# Fitting a minibinder to the deglycase PfpI

This site on the deglycase PfpI from Candidatus Lokiarchaeota archaeon mixes greasy side chains with charged ones. A binder has to cover the first kind without stranding the second away from water or a polar partner.

Target sequence: MGKKLAFLATNGFEDSEFLYPYIRVKEAGHNPEIISLSKETIKGKHGVPMQPDLTIEEADPNFYDGLILPGGANNPDHLRRHQKVLDFVSKINEQNKLIAAICHAGWVLISAKILDGRKATSFFAIKDDMINAGVKFLDQSVVIDKNLITSRHPDDLPDFMKEILKHLS

Starting minibinder, 76 residues: QNFFSAKELARYFDAFLRVASAARRFRRENGTGGRSPEEDIRILLERGEFSEDDLKDAYRFLEKYGPKRLENFLDV

A model of the two together, with the target as the first chain:
């Protein structure tokens, strides 16, 4: 049975960290929707355009079975400023639904205040931020802590998606 | 004008990721040395780091984004 998956991103997402999970979940028969800060086309760090399906204002966390947060530094830097983004993340977590985050996407999770005591990883440059937020940090390709699945950078994408798809099956 | 299905695009993307990951590792360990990314890829192919079929599928993925974007995907 296909799962409904929220892909939350804005301008500056790491293109492969969005595209690969998006393509793989569609291949597996799941239903991704792109949520952003507006309906305007968003551009990846390397120029890939993606068209949002809806805005964060329109998005109902109860509608989704999981949340996937690609990285890229500018993407989570801007997302984390919006309380509705943080509330959406928090609501997904409260319902024990999948939260998958890669690279700098951990910044959004820090701001949503859902990481204290959790096992996780991230892009190495934000490791101190994760630890200061109470993360039990592990430097490995994928870290799983119940509903939370995290990875570090594009080289981790195969391991990241293997565990995500396993979780959704 | 070929529109790839999600299944085909996933296969091509998997191959692209194998090639890109090997190339990133190679450049990290050896520097660029004035070589192009395409030269690095050929060296890695000759060493058996990935197959001819992987490389073919990786280039099918790049048809959507064009050859000039190969270098962009190697920068992290």
């Amino acid at each position: 049975m296909g799962k409904k998956l929220a892909f939350l991103a804005t301008n500056g997402f790491e293109d492969s960290e969005f595209l690969y999970p998006y393509i793989r979940v569609k291949e597996a028969g799941h239903n991704p929707e792109i949520i952003s800060l507006s309906k305007e086309t968003i551009k990846g760090k390397h120029g890939v355009p993606m068209q949002p399906d809806l805005t964060i204002e329109e998005a109902d966390p109860n509608f989704y079975d999981g949340l996937i947060l690609p990285g890229g530094a500018n993407n989570p830097d801007h997302l984390r400023r919006h309380q509705k983004v943080l509330d959406f993340v928090s609501k997904i977590n409260e319902q024990n639904k999948l939260i998958a985050a890669i690279c700098h996407a951990g910044w959004v999770l820090i701001s949503a205040k859902i990481l204290d005591g959790r096992k996780a990883t991230s892009f190495f440059a934000i490791k101190d931020d994760m630890i200061n937020a109470g993360v039990k940090f592990l430097d490995q390709s994928v870290v799983i802590d119940k509903n939370l699945i995290t990875s570090r950078h594009p080289d981790d994408l195969p391991d990241f998606m293997k565990e995500i798809l396993k979780h959704l099956s | 004008q070929n529109f790839f299905s999600a299944k085909e695009l996933a296969r091509y993307f998997d191959a692209f990721l194998r090639v890109a990951s090997a190339a990133r590792r190679f450049r990290r360990e050896n520097g660029t040395g004035g070589r192009s990314p395409e030269e690095d890829i050929r060296i890695l192919l000759e060493r058996g780091e990935f197959s001819e079929d992987d490389l073919k599928d990786a280039y099918r993925f790049l048809e959507k984004y064009g050859p000039k974007r190969l270098e962009n995907f190697l920068d992290v």

At the outset, the binder's first helix laid L9, F13 and L17 against a target surface that included L19, Y20, I23 and L157. Binder D14 hydrogen-bonded to target Y20, and binder R24 formed a salt bridge with target D155. The binder's third helix and tail reached target D15, H46, V48 and P154.

All structures and binding effects here are computed predictions, and none is an experimental measurement. Each variant was built on the best design so far, the incumbent, and compared with it.

## D to F at position 14

With D to F at position 14, predicted binding suffered badly. The aspartate, on the first helix, had rested against target Y20 and hydrogen-bonded to it, whereas the variant could not be placed reliably on the target. Phenylalanine cannot make that bond, and its ring may have been too bulky. The aspartate stayed.

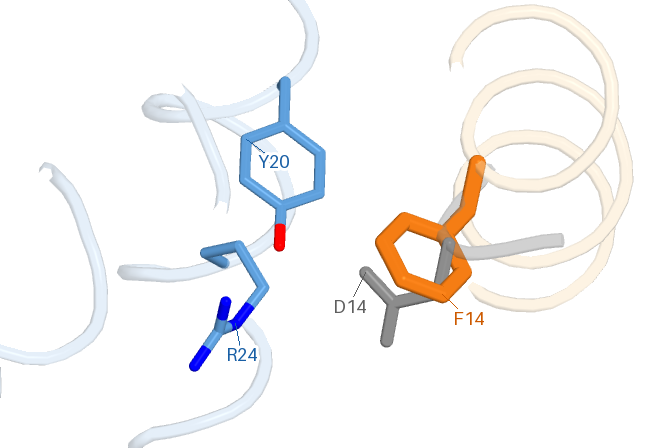
D to F at binder position 14 near target Y20 and R24, with the old side chain gray, the new one orange and target residues blue. These views use one predicted model apiece and draw its polar contacts as dashes; the description keeps to bonds found in a majority of the models.

## P to F at position 67

P to F at position 67 likely made a better binder than the incumbent. The proline, in the loop after the third helix, had no consistent contact with the target. Phenylalanine lay against target H46 and V48, probably because its longer, flat side chain could cover surface beyond proline's reach. This variant became the incumbent.

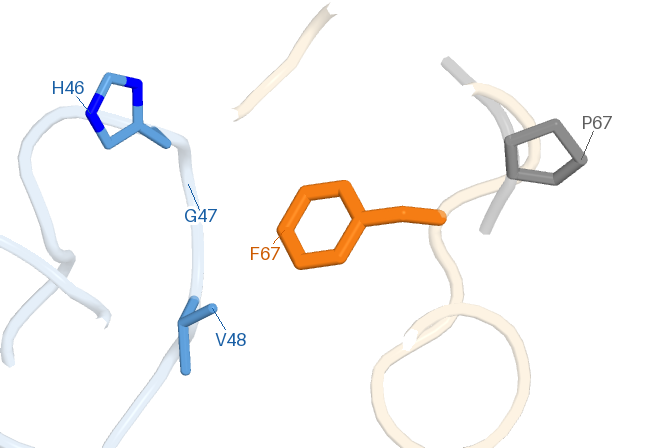
P to F at binder position 67 near target H46, G47 and V48, with the old binder superimposed on the new pose.

## F to L at position 73

Predicted affinity after F to L at position 73 stood far below the incumbent's. This tail phenylalanine had been leaning on target H46, and with leucine no dependable binding arrangement emerged. Leucine is also hydrophobic, so the loss suggested that ring shape or size mattered. F73 was retained.

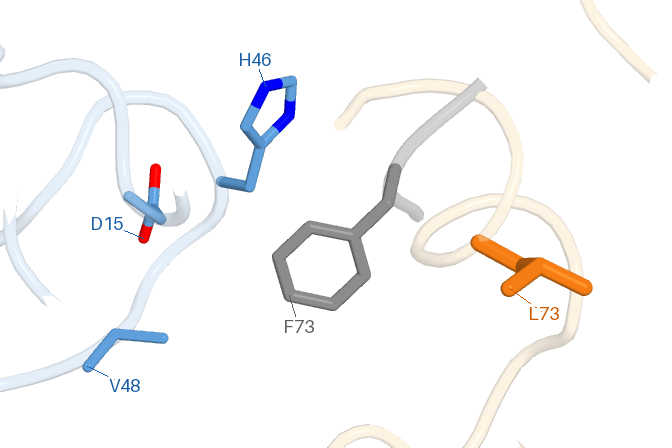
F to L at binder position 73, overlaid on the earlier pose near target D15, H46 and V48.

## K to M at position 7

Carrying K to M at position 7, the modelled complex appeared much less stable. The lysine, on the first helix, had only grazed target E27, yet the variant's placement became uncertain. So faint a contact did not explain so large a loss. The mutation was dropped.

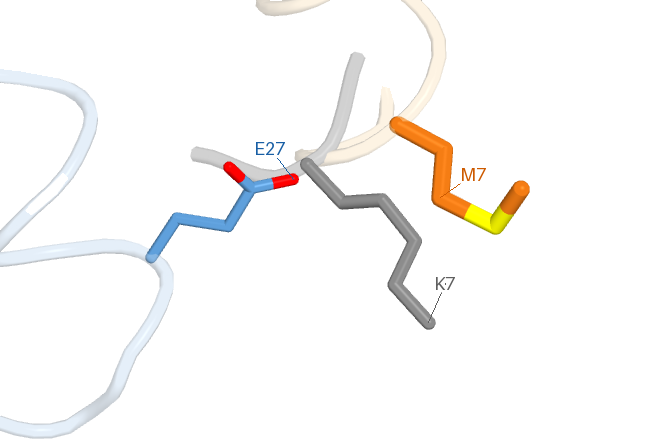
K to M at binder position 7 near target E27.

## D to A at position 14

The variant with D to A at position 14 was predicted to be a weaker binder. Alanine lost the hydrogen bond to target Y20 and scarcely reached the ring, while binder A6 lost its contact with target E27. The penalty was milder than with phenylalanine, consistent with one cost for losing the bond and another for adding bulk. D14 remained.

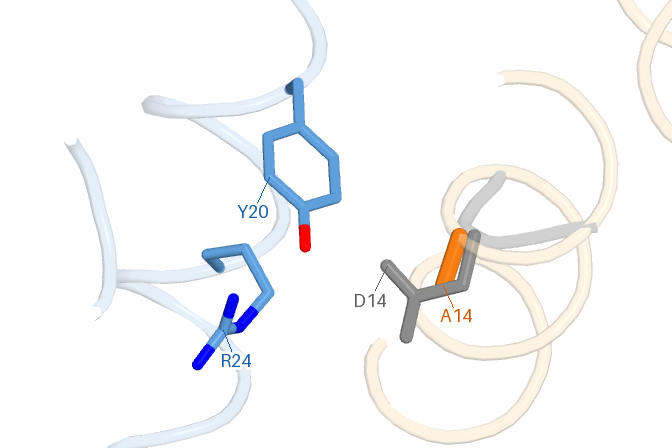
D to A at binder position 14 near target Y20 and R24.

## A to I at position 6

With A to I at position 6, predicted binding improved. Near the start of the first helix, alanine had touched target K26 and E27. Isoleucine kept those neighbors and also reached target I23, although binder F67 slipped off target H46. The larger side chain plausibly covered more of I23 and the hydrocarbon stems of the charged residues. This variant became the incumbent.

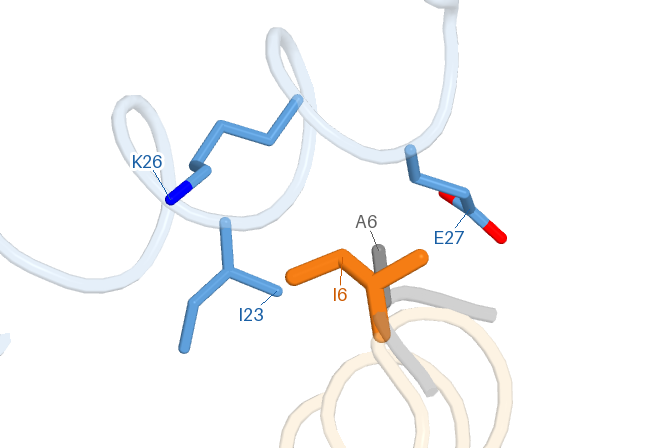
A to I at binder position 6 near target I23, K26 and E27.

## A to E at position 10

A to E at position 10 likely made a far poorer binder. The alanine, one helical turn beyond I6, had sat against target E27, and the glutamate variant had no credible docked arrangement. A longer, negative side chain beside another carboxylate could have caused both crowding and repulsion. Alanine was kept.

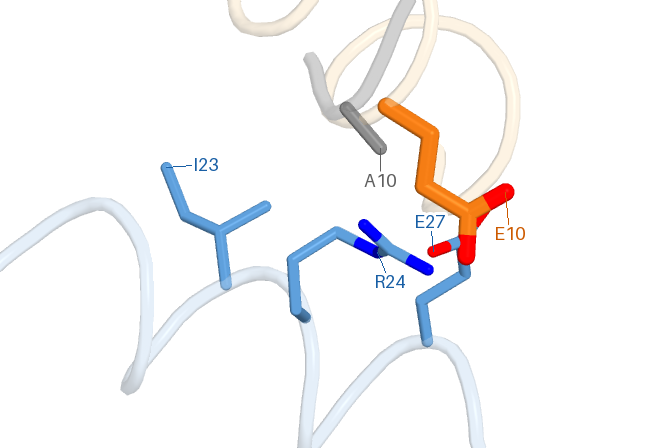
A to E at binder position 10, overlaid on the earlier pose near target I23, R24 and E27.

## S to R at position 21

Computed affinity after S to R at position 21 stood about level with the incumbent's. The serine, on the first helix, had just brushed target D155. Arginine lay against that residue and hydrogen-bonded to its backbone, and binder F67 regained target H46. The cost of ordering a long, flexible side chain may have offset the added contacts. Serine stayed.

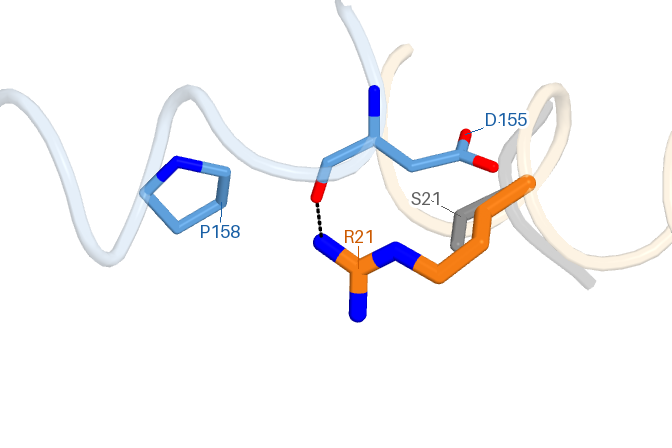
S to R at binder position 21 near target D155 and P158.

## F to H at position 73

Carrying F to H at position 73, the predicted complex appeared far less stable. Histidine rested on target H46 just as phenylalanine had, so the contacts alone did not explain the drop. Together with the leucine result, it suggested a need for a ring that was both large and nonpolar. F73 remained.

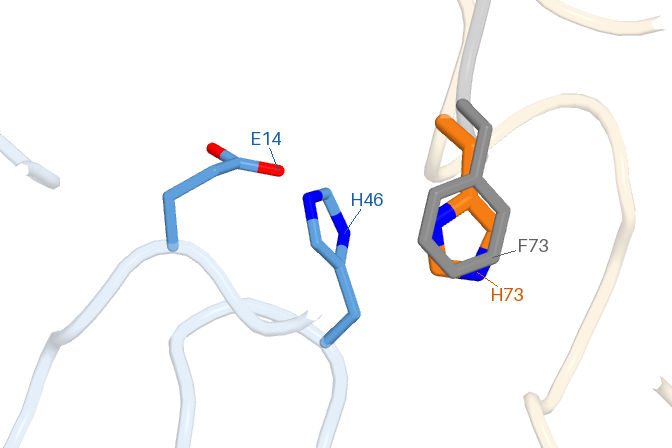
F to H at binder position 73 near target E14 and H46.

## K to E at position 7

The variant with K to E at position 7 was expected to bind about as well as the incumbent. Glutamate skimmed target E27 as lysine had, while binder Y65 lost a contact with target I23. Tolerance of the reversed charge argued against an important attraction to E27. Given the methionine result, the position may simply have preferred a polar residue. Lysine was retained.

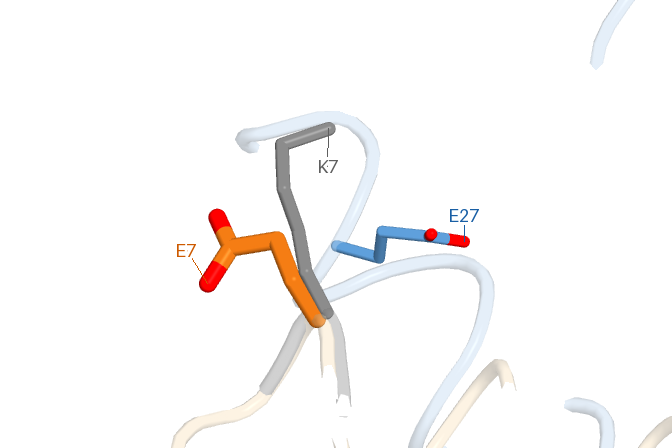
K to E at binder position 7 near target E27.

## R to N at position 24

With R to N at position 24, predicted binding suffered severely. This first-helix arginine had formed a salt bridge with target D155, and the variant found no trustworthy fit. Asparagine is shorter and neutral, so it presumably lacked both the reach and the charge for that pairing. The arginine stayed.

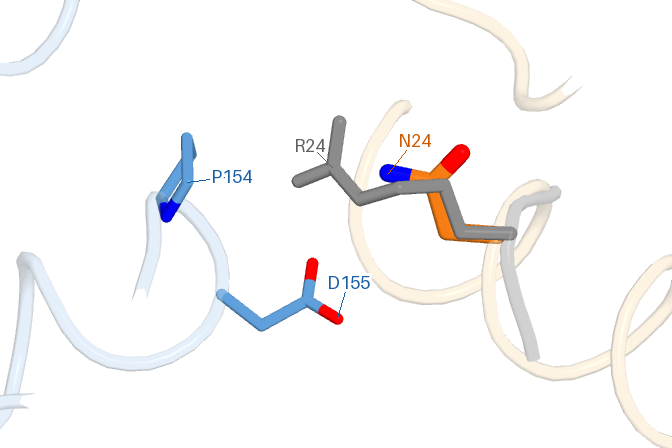
R to N at binder position 24, overlaid on the earlier pose near target P154 and D155.

## I to Y at position 6, K to H at 7 and D to M at 14

Together, I to Y at position 6, K to H at 7 and D to M at 14 likely made a much poorer binder. Previously, I6 had covered target I23, K26 and E27, K7 had grazed E27, and D14 had bonded to target Y20. Afterward, the binding geometry was unresolved. Losing the D14 bond fitted earlier results, but no single mutation could be blamed. None was kept.

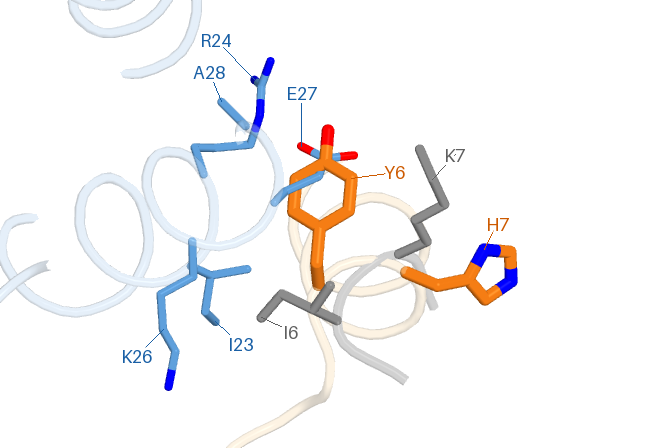
I to Y at binder position 6 and K to H at 7, overlaid on the earlier pose near target I23, K26 and E27.

## F to Y at position 13, R to K at 24 and R to N at 28

Predicted affinity after F to Y at position 13, R to K at 24 and R to N at 28 stood far below the incumbent's. F13 had nestled among target S16, L19, Y20 and I23, and both arginines had formed salt bridges with target D155. The variant could not be docked convincingly. A buried hydroxyl or weakened charge pairing might have been responsible, but the effects were inseparable. The incumbent stood.

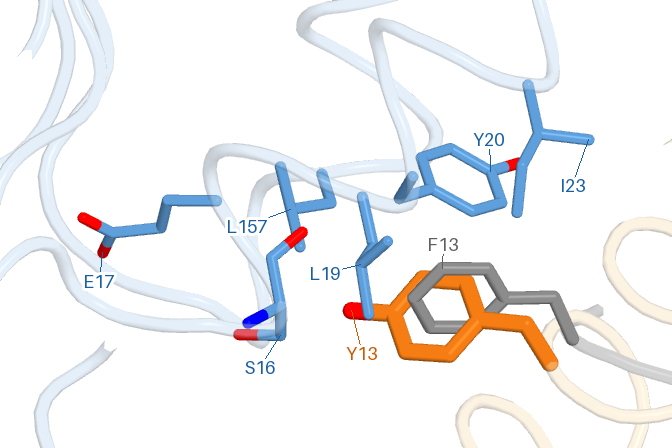
F to Y at binder position 13 near target S16, L19, Y20 and I23.

## F to Q at position 67, F to L at 73 and D to T at 75

Carrying F to Q at position 67, F to L at 73 and D to T at 75, the modelled complex appeared much less stable. These loop residues had touched target V48, H46 and, faintly, K45, respectively, and the variant had no well-defined placement. Leucine at 73 had already been damaging alone, so little could be inferred about the other mutations. All were discarded.

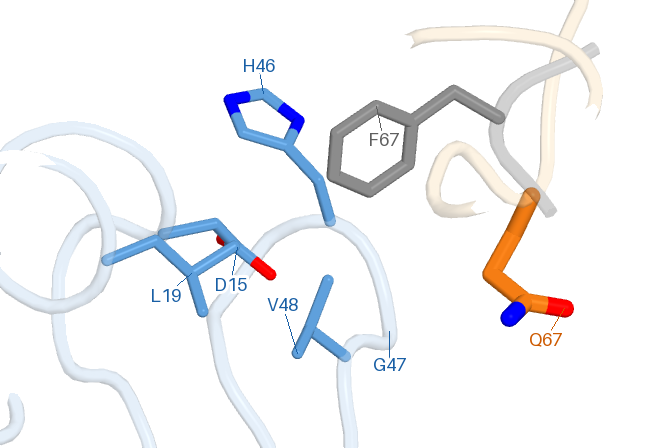
F to Q at binder position 67, overlaid on the earlier pose near target H46, G47 and V48.

## N to K at position 2, F to A at 13 and N to D at 72

The variant with N to K at position 2, F to A at 13 and N to D at 72 was predicted to be a stronger binder. Position 2 had no lasting target contact before or after, and position 72 kept its backbone hydrogen bond to target H46 but stopped packing against it. Alanine at 13 touched only target Y20, giving up S16, L19 and I23.

Meanwhile, binder F61 on the third helix settled onto target L19 and I23, and binder F67 regained target H46. Removing one ring may have made room for another, although no mutation could be credited alone. This variant became the incumbent.

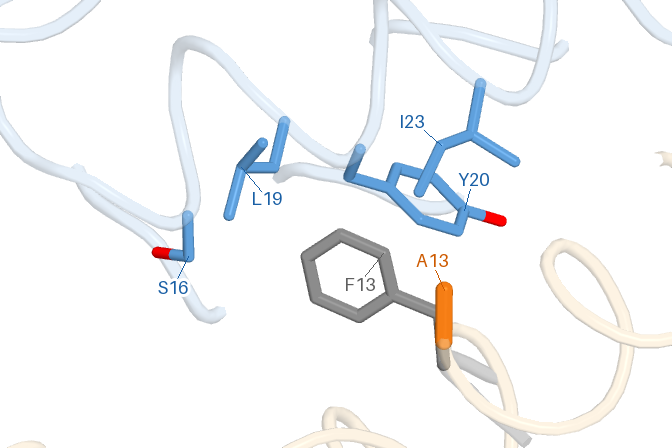
F to A at binder position 13 near target S16, L19, Y20 and I23.

## The resulting design

That variant was the best overall, with a confidently modelled interface and far better predicted binding than the start. It carried K2, I6, A13, F67 and D72.

Final sequence: QKFFSIKELARYADAFLRVASAARRFRRENGTGGRSPEEDIRILLERGEFSEDDLKDAYRFLEKYGFKRLEDFLDV

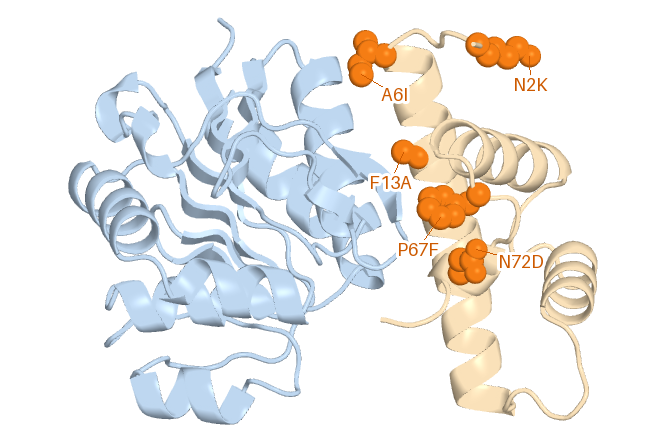
The final complex, with the target pale blue, the binder pale orange and side chains that differ from the start as orange spheres.

## What this target wants

The predictions favored nonpolar cover over target L19, Y20, I23 and L157, supplied by binder I6, L9, L17, F61 and Y65. Position 13 could be small, at least alongside the mutations at 2 and 72. Around target H46 and V48, they favored phenylalanine at binder positions 67 and 73, with a backbone hydrogen bond from position 72.

The favored polar anchors were binder D14 against target Y20 and binder R24 against target D155, with R28 and S21 also engaging D155. The predictions argued against removing those anchors, placing glutamate at 10, using methionine at 7, or substituting leucine or histidine at 73.